Designing a minibinder against a fluoroacetyl-CoA-specific thioesterase-like protein

A phenylalanine on a helix near the end of the target chain stood at the heart of this site, among valines, an isoleucine and another phenylalanine. The target was a fluoroacetyl-CoA-specific thioesterase-like domain-containing protein from Pseudomonadota, possibly just one domain of it, and the binder had 63 residues. All structures and binding effects here were predicted from modelled interfaces, not measured.

Target sequence: MNVLEKVAVGITGETVVTVTHDMTVQHFLATMPPVYATPVMILHMEEACTASIAGLLPEGYVSVGMEVNVRHLAATPVGRTVRVSSRVRQIDPKSVLFDVEAWDGSRKIGDGTHRRGVINVAAFEKRFGVN

Starting binder: MFFMSEEEFAKFLRAVVEGKFGVKFTPFEVFYLALQNFGDPRIARKMKRRYEELLREKRRRRR

Here is the predicted structure of the unmutated complex.
């Protein structure tokens, strides 16, 4: 069974968020400025990728993160709307490689790649003891 | 991925449920993330159950 048969190069995903203080580096470390945190940007990039292909996987399969290789190019203060997008670049037998970007208006604030593996939930849960 | 203590991971899950990062996880995704962080399926199940409880608590307060 080709678990990725419905996934095609060029499929896109998107997540749009307004930066709150909880999403800033200052939330994690009070001495830092209140700007959009790199790990939160990565979390939003993963969400865009996941959502873009979730409905294309066979029943019982999900994607999980394997690699993150991104640049965080600019600081973004609280109150800005960030648009995070993904695009399928390459499809391998059990994983999908995405291009990802993050934008604050017309300003690119991040880009790179993200790889997601595809696994069977029931098999994984049985192996790791959910019975 | 940062290594978190059990206390830190639980705080992270509460922040997710409260919508602080603008993202949602399924209970399976929480199990997977916890397994990556702790390397111990028993702790990962504990975190998944904790997350499920937090989701139920949020639904009761909103409904």
């Amino acid at each position: 069974m080709n678990v990725l048969e419905k996934v095609a190069v060029g499929i896109t995903g998107e997540t749009v968020v307004t930066v709150t203080h909880d999403m800033t580096v200052q939330h994690f470390l009070a001495t830092m400025p209140p700007v959009y945190a790199t790990p939160v940007m990565i979390l939003h990039m993963e969400e865009a990728c996941t959502a873009s292909i979730a409905g294309l996987l066979p029943e019982g399969y999900v994607s999980v993160g394997m690699e993150v290789n991104v640049r965080h190019l600019a600081a973004t203060p609280v109150g800005r709307t960030v648009r995070v997008s993904s695009r399928v670049r390459q499809i391998d037998p059990k994983s999908v490689l995405f291009d990802v970007e993050a934008w604050d208006g017309s300003r690119k604030i991040g880009d790179g790649t993200h790889r997601r593996g595809v696994i069977n939930v029931a098999a994984f849960e049985k192996r790791f003891g959910v019975n | 991925m940062f290594f978190m203590s059990e206390e830190e991971f639980a705080k992270f899950l509460r922040a997710v449920v409260e919508g602080k990062f603008g993202v949602k996880f399924t209970p399976f995704e929480v199990f997977y993330l916890a397994l990556q962080n702790f390397g111990d399926p028993r702790i990962a199940r504990k975190m998944k159950r904790r997350y499920e409880e937090l989701l139920r608590e949020k639904r009761r307060r909103r409904r």

That phenylalanine was the target's Phe124, and the binder's second helix initially met it with Phe28, Phe31, Tyr32 and Leu35. A binder loop containing Lys20, Phe21, Val23 and Phe25 lay across the target's helices around Asp22 and Leu43. Both chains had a Phe28. Every swap below was made in the binder, on the best design so far.

The first variant changed glutamate 8 to glutamine, at a first-helix position with no consistent target contact. It scored above the starting design and was kept. Gln8 had no consistent partner in this model either, so the contacts did not explain the gain, though losing a negative charge may have helped.

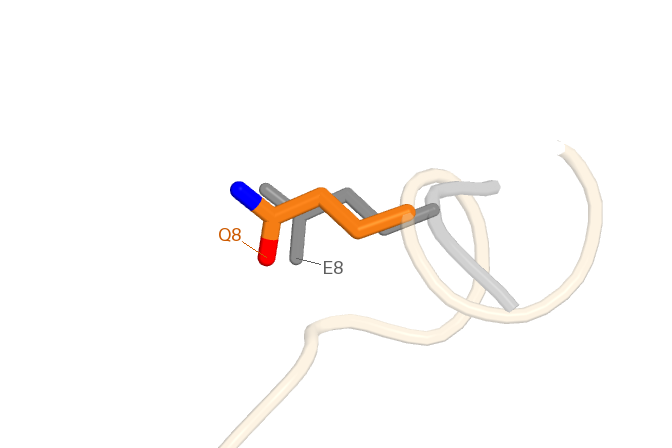
Glutamate 8 to glutamine, with no target residue near enough to draw; close-ups show old side chains gray, new ones orange and target residues blue. The close-ups each come from a single predicted structure, whose polar contacts are dashed; some don't hold up in repeat predictions, and the text doesn't count them.

Phenylalanine 21 to glutamate was paired with proline 41 to serine. Phe21 had rested against the target's His27, Phe28 and Val40, its backbone hydrogen-bonded to His44, while Pro41 in the third helix grazed the target's Phe128. The variant scored far below the best design so far, and the model could not place it reliably. A charge among nonpolar neighbours was a plausible cause, but the serine was never tested separately.

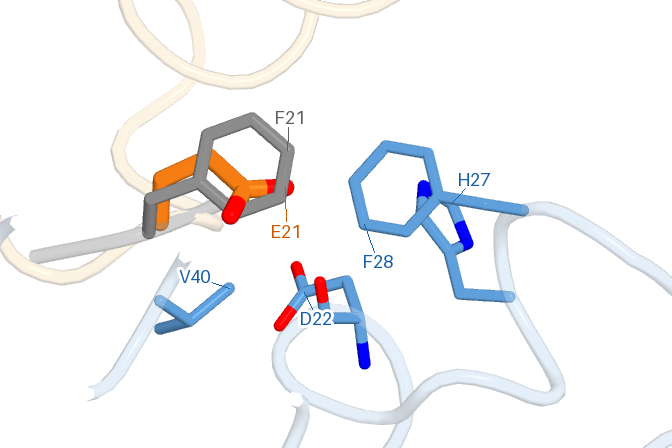
Phenylalanine 21 to glutamate, beside the target's Asp22, His27, Phe28 and Val40.

Valine 23 to alanine shortened a loop residue that leaned on the target's Leu43. By the model, this binder was far less likely to bind. No dependable pose emerged, suggesting that the loop needed valine's nonpolar bulk to seat itself.

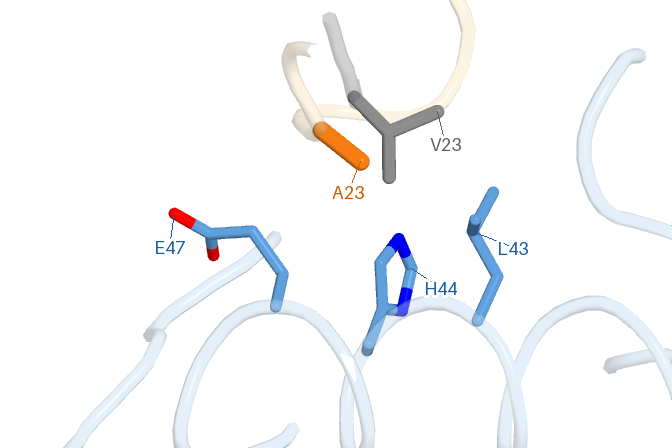
Valine 23 to alanine, with the target's Leu43, His44 and Glu47.

Alanine 15 to serine came with phenylalanine 21 to leucine. Ala15, in the first helix, had no regular partner, while Phe21 still lay against the target's His27, Phe28 and Val40. The pair scored far above the best design so far, and both swaps were carried forward. Ser15 hydrogen-bonded to the target's Asp22 and His27, and Leu21 settled against Asp22 and Met23, keeping the backbone bond to His44. The binder's Lys11 also reached the target's His27, and its Phe2 reached Pro39. A small hydroxyl and a slimmer loop residue may have let the first helix dock more closely, but neither swap could be credited alone.

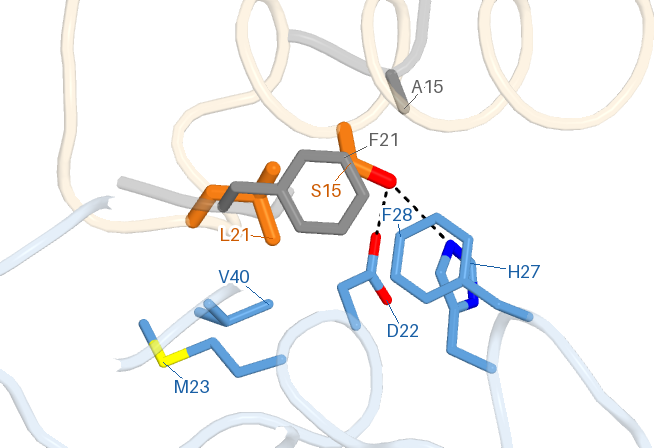
Phenylalanine 21 to leucine and alanine 15 to serine, among the target's Asp22, Met23, His27, Phe28 and Val40.

Glutamate 29 to aspartate trimmed a second-helix residue that just brushed the target's Thr50. The result scored below the best design so far. Asp29 had no lasting contact, and the binder's Val23, Gln36 and Arg45 lost contacts too, although Leu35 gained one. Aspartate suits helices less well than glutamate, so the helix may have shifted.

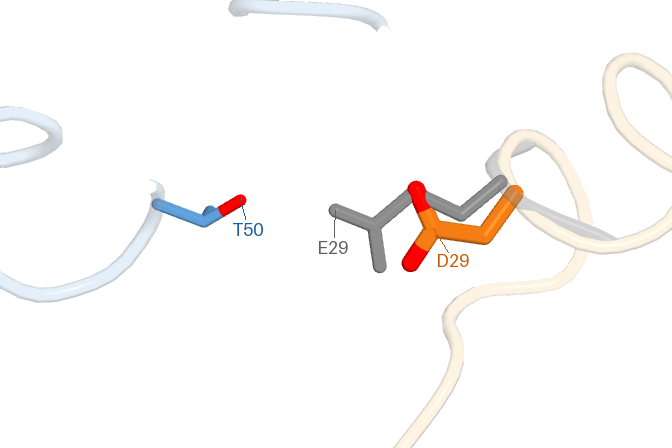
Glutamate 29 to aspartate, near the target's Thr50.

Phenylalanine 31 to alanine removed a ring nestled against the target's Phe124, Phe128 and Val130. The model rated this variant less likely to bind. Ala31 only skimmed Val130, and the binder's Gln36 and Arg45 lost hydrogen bonds. A new salt bridge from its Lys48 to the target's Glu125 apparently could not make up for the uncovered aromatic surface.

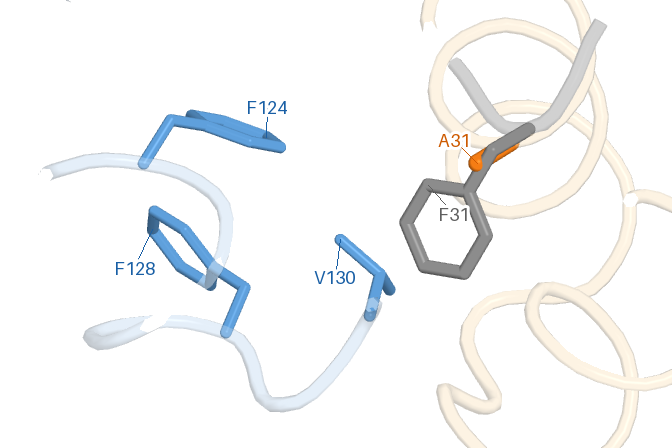
Phenylalanine 31 to alanine, facing the target's Phe124, Phe128 and Val130.

Glutamine 36 to methionine replaced a second-helix amide that hydrogen-bonded to the backbone of the target's Gly65. Its score fell below that of the best design so far. Met36 found no stable partner, probably because this exposed piece of strand called for a polar group.

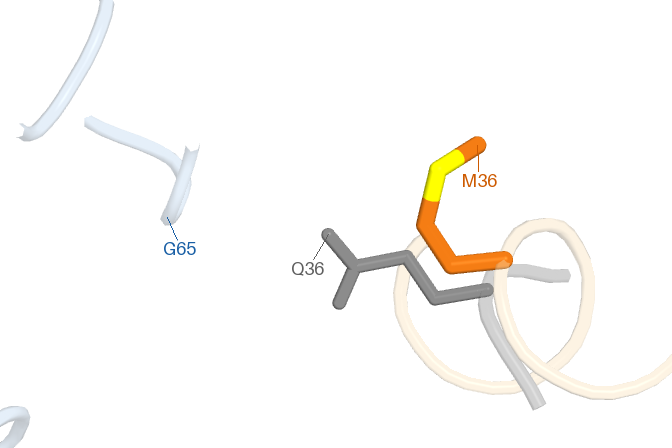
Glutamine 36 to methionine, next to the target's Gly65.

Phenylalanine 28 to isoleucine altered the binder ring that spanned the target's Val62, Ile119, Val121, Phe124 and Glu125. Binding became far less likely, by the model. Ile28 touched only Phe124 and Val130, and the binder's Val23 and Phe25 lost contacts, though Tyr32 gained a hydrogen bond. A short, branched side chain seemingly could not fill this broad hydrophobic pocket.

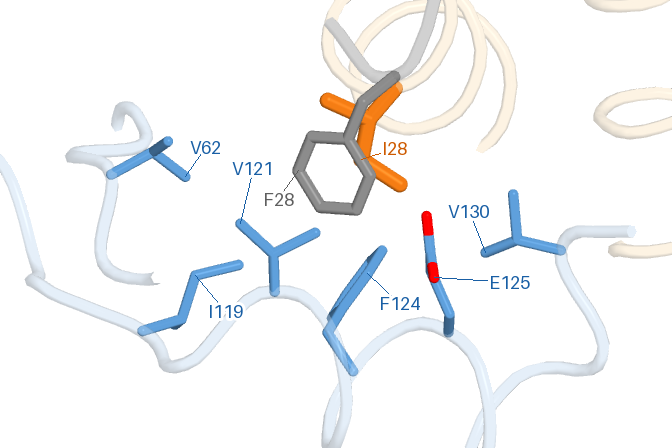
Phenylalanine 28 to isoleucine, with the target's Val62, Ile119, Val121, Phe124, Glu125 and Val130.

Serine 15 to aspartate exchanged the hydroxyl that bonded to the target's Asp22 and His27. This variant scored below the best design so far. Asp15 held on to His27 but not Asp22, and the binder's Lys20 lost its backbone bond to the target's Thr20. Repulsion between the two aspartates was the likely reason.

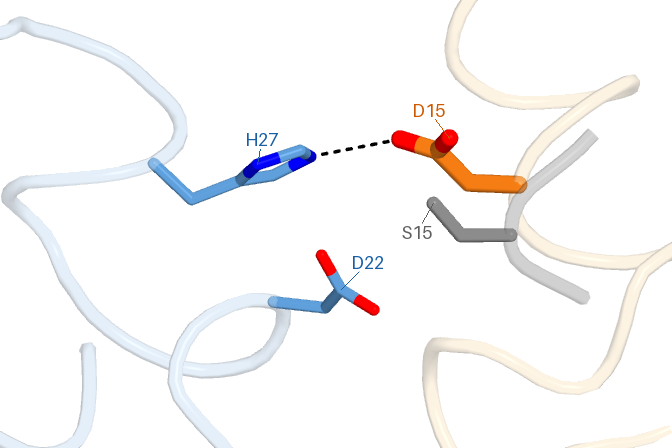
Serine 15 to aspartate, beside the target's Asp22 and His27.

Leucine 21 to tryptophan enlarged the loop residue lying against the target's Asp22 and Met23. The design scored far below its parent, and no trustworthy pose was found. Taken with the earlier variants here, this suggested room for a moderate nonpolar side chain but not for a double ring.

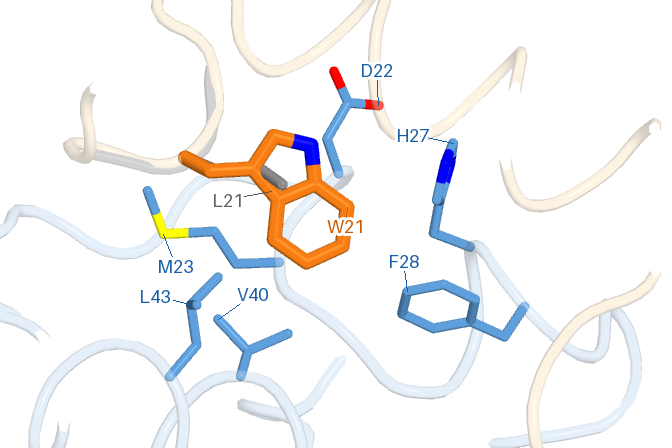
Leucine 21 to tryptophan, among the target's Asp22, Met23, His27, Phe28, Val40 and Leu43.

Phenylalanine 12 to methionine changed a first-helix residue in contact with the target's Phe28 and Leu43. By the model it was more likely to bind, and it became the best design so far. Met12 touched only the target's Phe28, and the binder's Leu35 let go of Phe128. The contacts thus offered no explanation, although a flexible, unbranched chain may have fitted more comfortably.

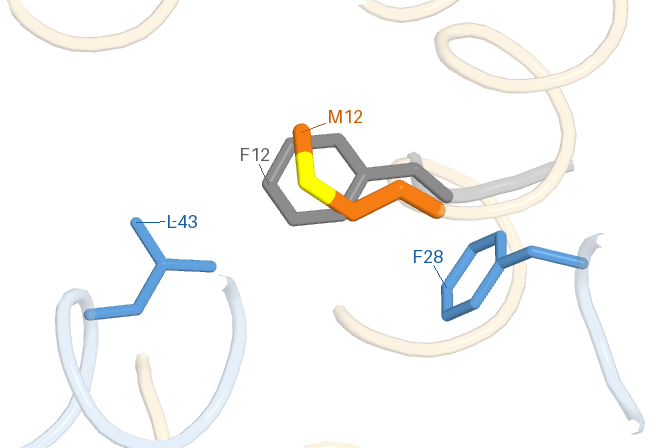
Phenylalanine 12 to methionine, with the target's Phe28 and Leu43.

Phenylalanine 31 to tyrosine was combined with lysine 48 to methionine. Phe31 had covered the target's Phe124, Phe128 and Val130, while Lys48 in the third helix lay along Val130 and hydrogen-bonded to Asn131. Together they scored far below the best design so far. Both left Val130, and Met48 moved to Phe124, giving up the hydrogen bond. Across the interface, the binder's Ser15 lost the target's Asp22, while its Glu29 gained a salt bridge to Arg116. The whole binder may have shifted, with either swap responsible.

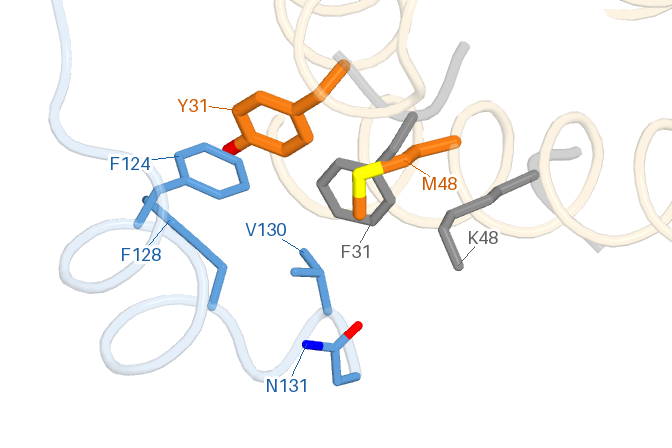
Phenylalanine 31 to tyrosine and lysine 48 to methionine, near the target's Phe124, Phe128, Val130 and Asn131.

Lysine 20 to serine accompanied leucine 33 to valine. Lys20 had lain against the target's Asp22, its backbone bonded to Thr20, and Leu33 in the second helix had lightly met Glu46. The model judged the pair less likely to bind. Ser20 kept those contacts and added a hydrogen bond to Asp22, but Val33 had no regular partner and the binder's Phe25 slipped off the target's Leu43. Losing a positive charge near Asp22 or putting a beta-branched residue in a helix could each have cost something.

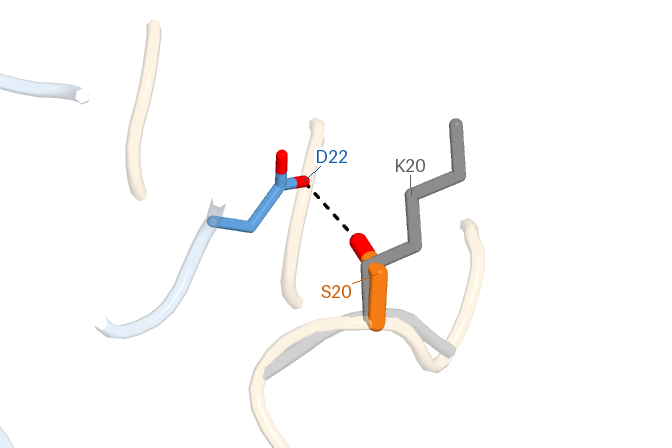
Lysine 20 to serine, beside the target's Asp22.

Tyrosine 32 to phenylalanine took the hydroxyl off a ring resting on the target's Val64 and Phe124. It scored below the best design so far. Phe32 kept both neighbours and added Ile119, so the contacts did not account for the drop. A polar group may have been useful at this edge of the pocket.

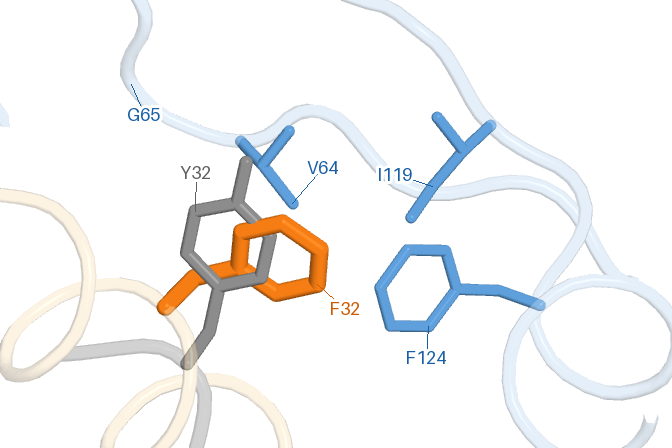
Tyrosine 32 to phenylalanine, with the target's Val64, Gly65, Ile119 and Phe124.

Glutamine 8 to tyrosine replaced a residue that by now hydrogen-bonded to the backbone of the target's Phe28. This binder was less likely to bind, according to the model. Tyr8 leaned on that residue without the bond, and the binder's Met4 lost touch with it. A neutral amide seemed to suit the spot better than either a ring or the original acid.

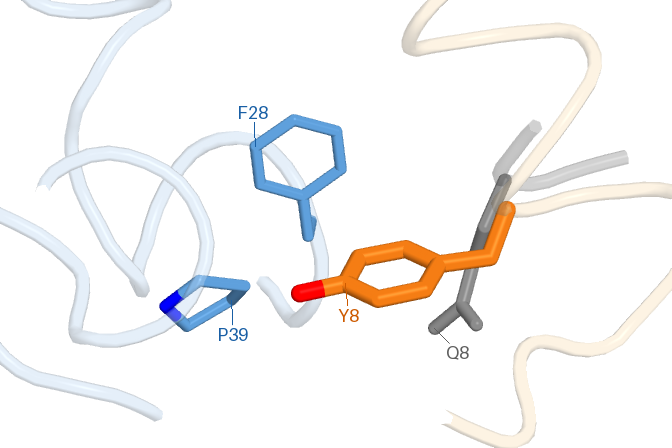
Glutamine 8 to tyrosine, near the target's Phe28 and Pro39.

Tyrosine 32 to histidine returned to the ring on the target's Val64 and Phe124. The variant scored about level with the best design so far and was not adopted. His32 kept the same partners. Since histidine served where phenylalanine had fallen short, a ring with some polarity appeared to be the preference.

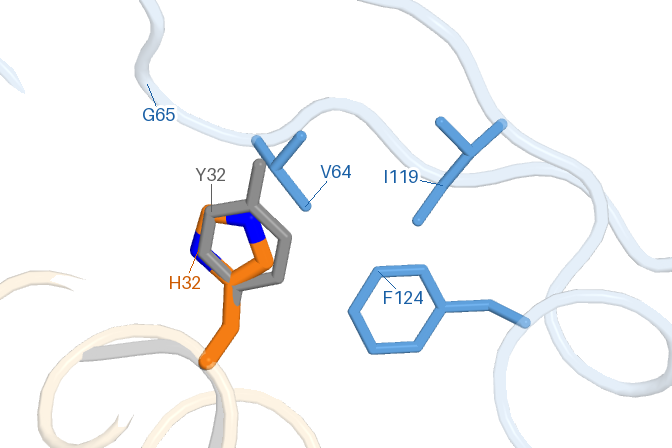
Tyrosine 32 to histidine, with the target's Val64, Gly65, Ile119 and Phe124.

Methionine 1 to tyrosine changed the tip of the binder, which touched the target's Pro39. The predicted chance of binding was essentially unchanged, and methionine stayed. Tyr1 lay against the target's Val68 instead, as might be expected of a mobile chain end trading one nonpolar contact for another.

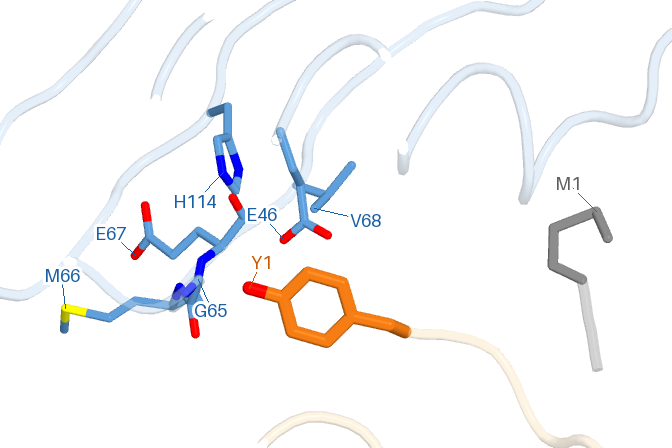
Methionine 1 to tyrosine, with the old binder laid onto the new pose near the target's Glu46, Gly65, Met66, Glu67, Val68 and His114.

Lysine 11 to arginine was joined by methionine 12 to isoleucine. Lys11 had lain along the target's His27 and bonded to its backbone, and Met12 had touched the target's Phe28. The combination scored below the best design so far. Each new residue kept its neighbour, but Arg11 lacked the hydrogen bond. That loss or the new shape at position 12 could have been responsible.

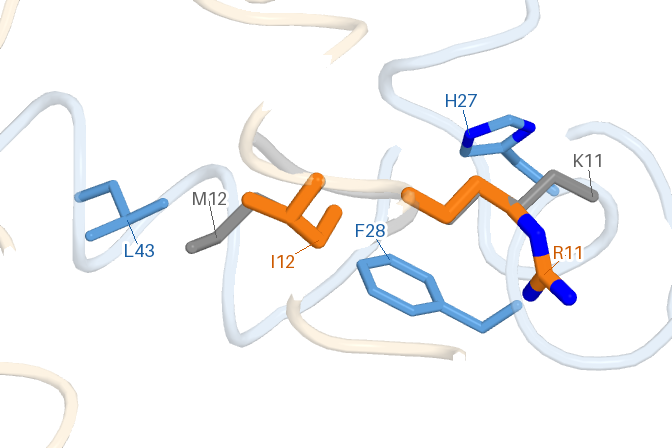
Lysine 11 to arginine and methionine 12 to isoleucine, beside the target's His27, Phe28 and Leu43.

Methionine 12 to isoleucine was then made alone, at the same contact with the target's Phe28. By the model, it too was less likely to bind. Ile12 still touched that ring, so the contacts gave no reason, but isoleucine, like the original phenylalanine, is less pliable than methionine. This swap was enough to cause a drop, leaving the effect of Arg11 uncertain.

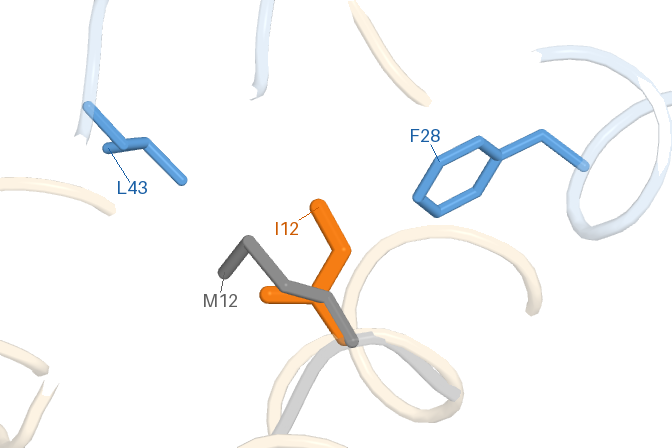
Methionine 12 to isoleucine, with the target's Phe28 and Leu43.

The best design overall carried four swaps: glutamate 8 to glutamine, phenylalanine 12 to methionine, alanine 15 to serine and phenylalanine 21 to leucine. It scored far above the start, with a confidently predicted interface.

Final binder: MFFMSEEQFAKMLRSVVEGKLGVKFTPFEVFYLALQNFGDPRIARKMKRRYEELLREKRRRRR

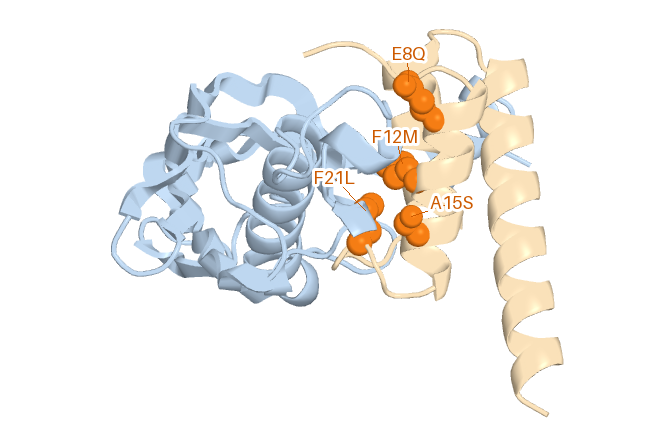
The final complex, with the target pale blue, the binder pale orange and side chains that differ from the start as orange spheres.

For the target's hydrophobic patch around Phe124, the predictions favored phenylalanines at binder positions 28 and 31, with a polar ring, tyrosine or histidine, at 32. At its borders they favored Gln36 for the target's Gly65 backbone and glutamate over aspartate at 29. The binder's Arg45 and Lys48 hydrogen-bonded to the target's chain end, though neither was tested alone.

Around the target's Asp22, His27 and Phe28, the predictions favored a neutral amide at binder position 8, flexible methionine at 12, and serine at 15 together with leucine at 21, backed by Val23 against the neighbouring target helix. They argued against an acid facing Asp22, a very bulky residue at 21, isoleucine at 12, shrinking the side chains at 23, 28 or 31, and replacing partners of the target's backbone with greasy residues.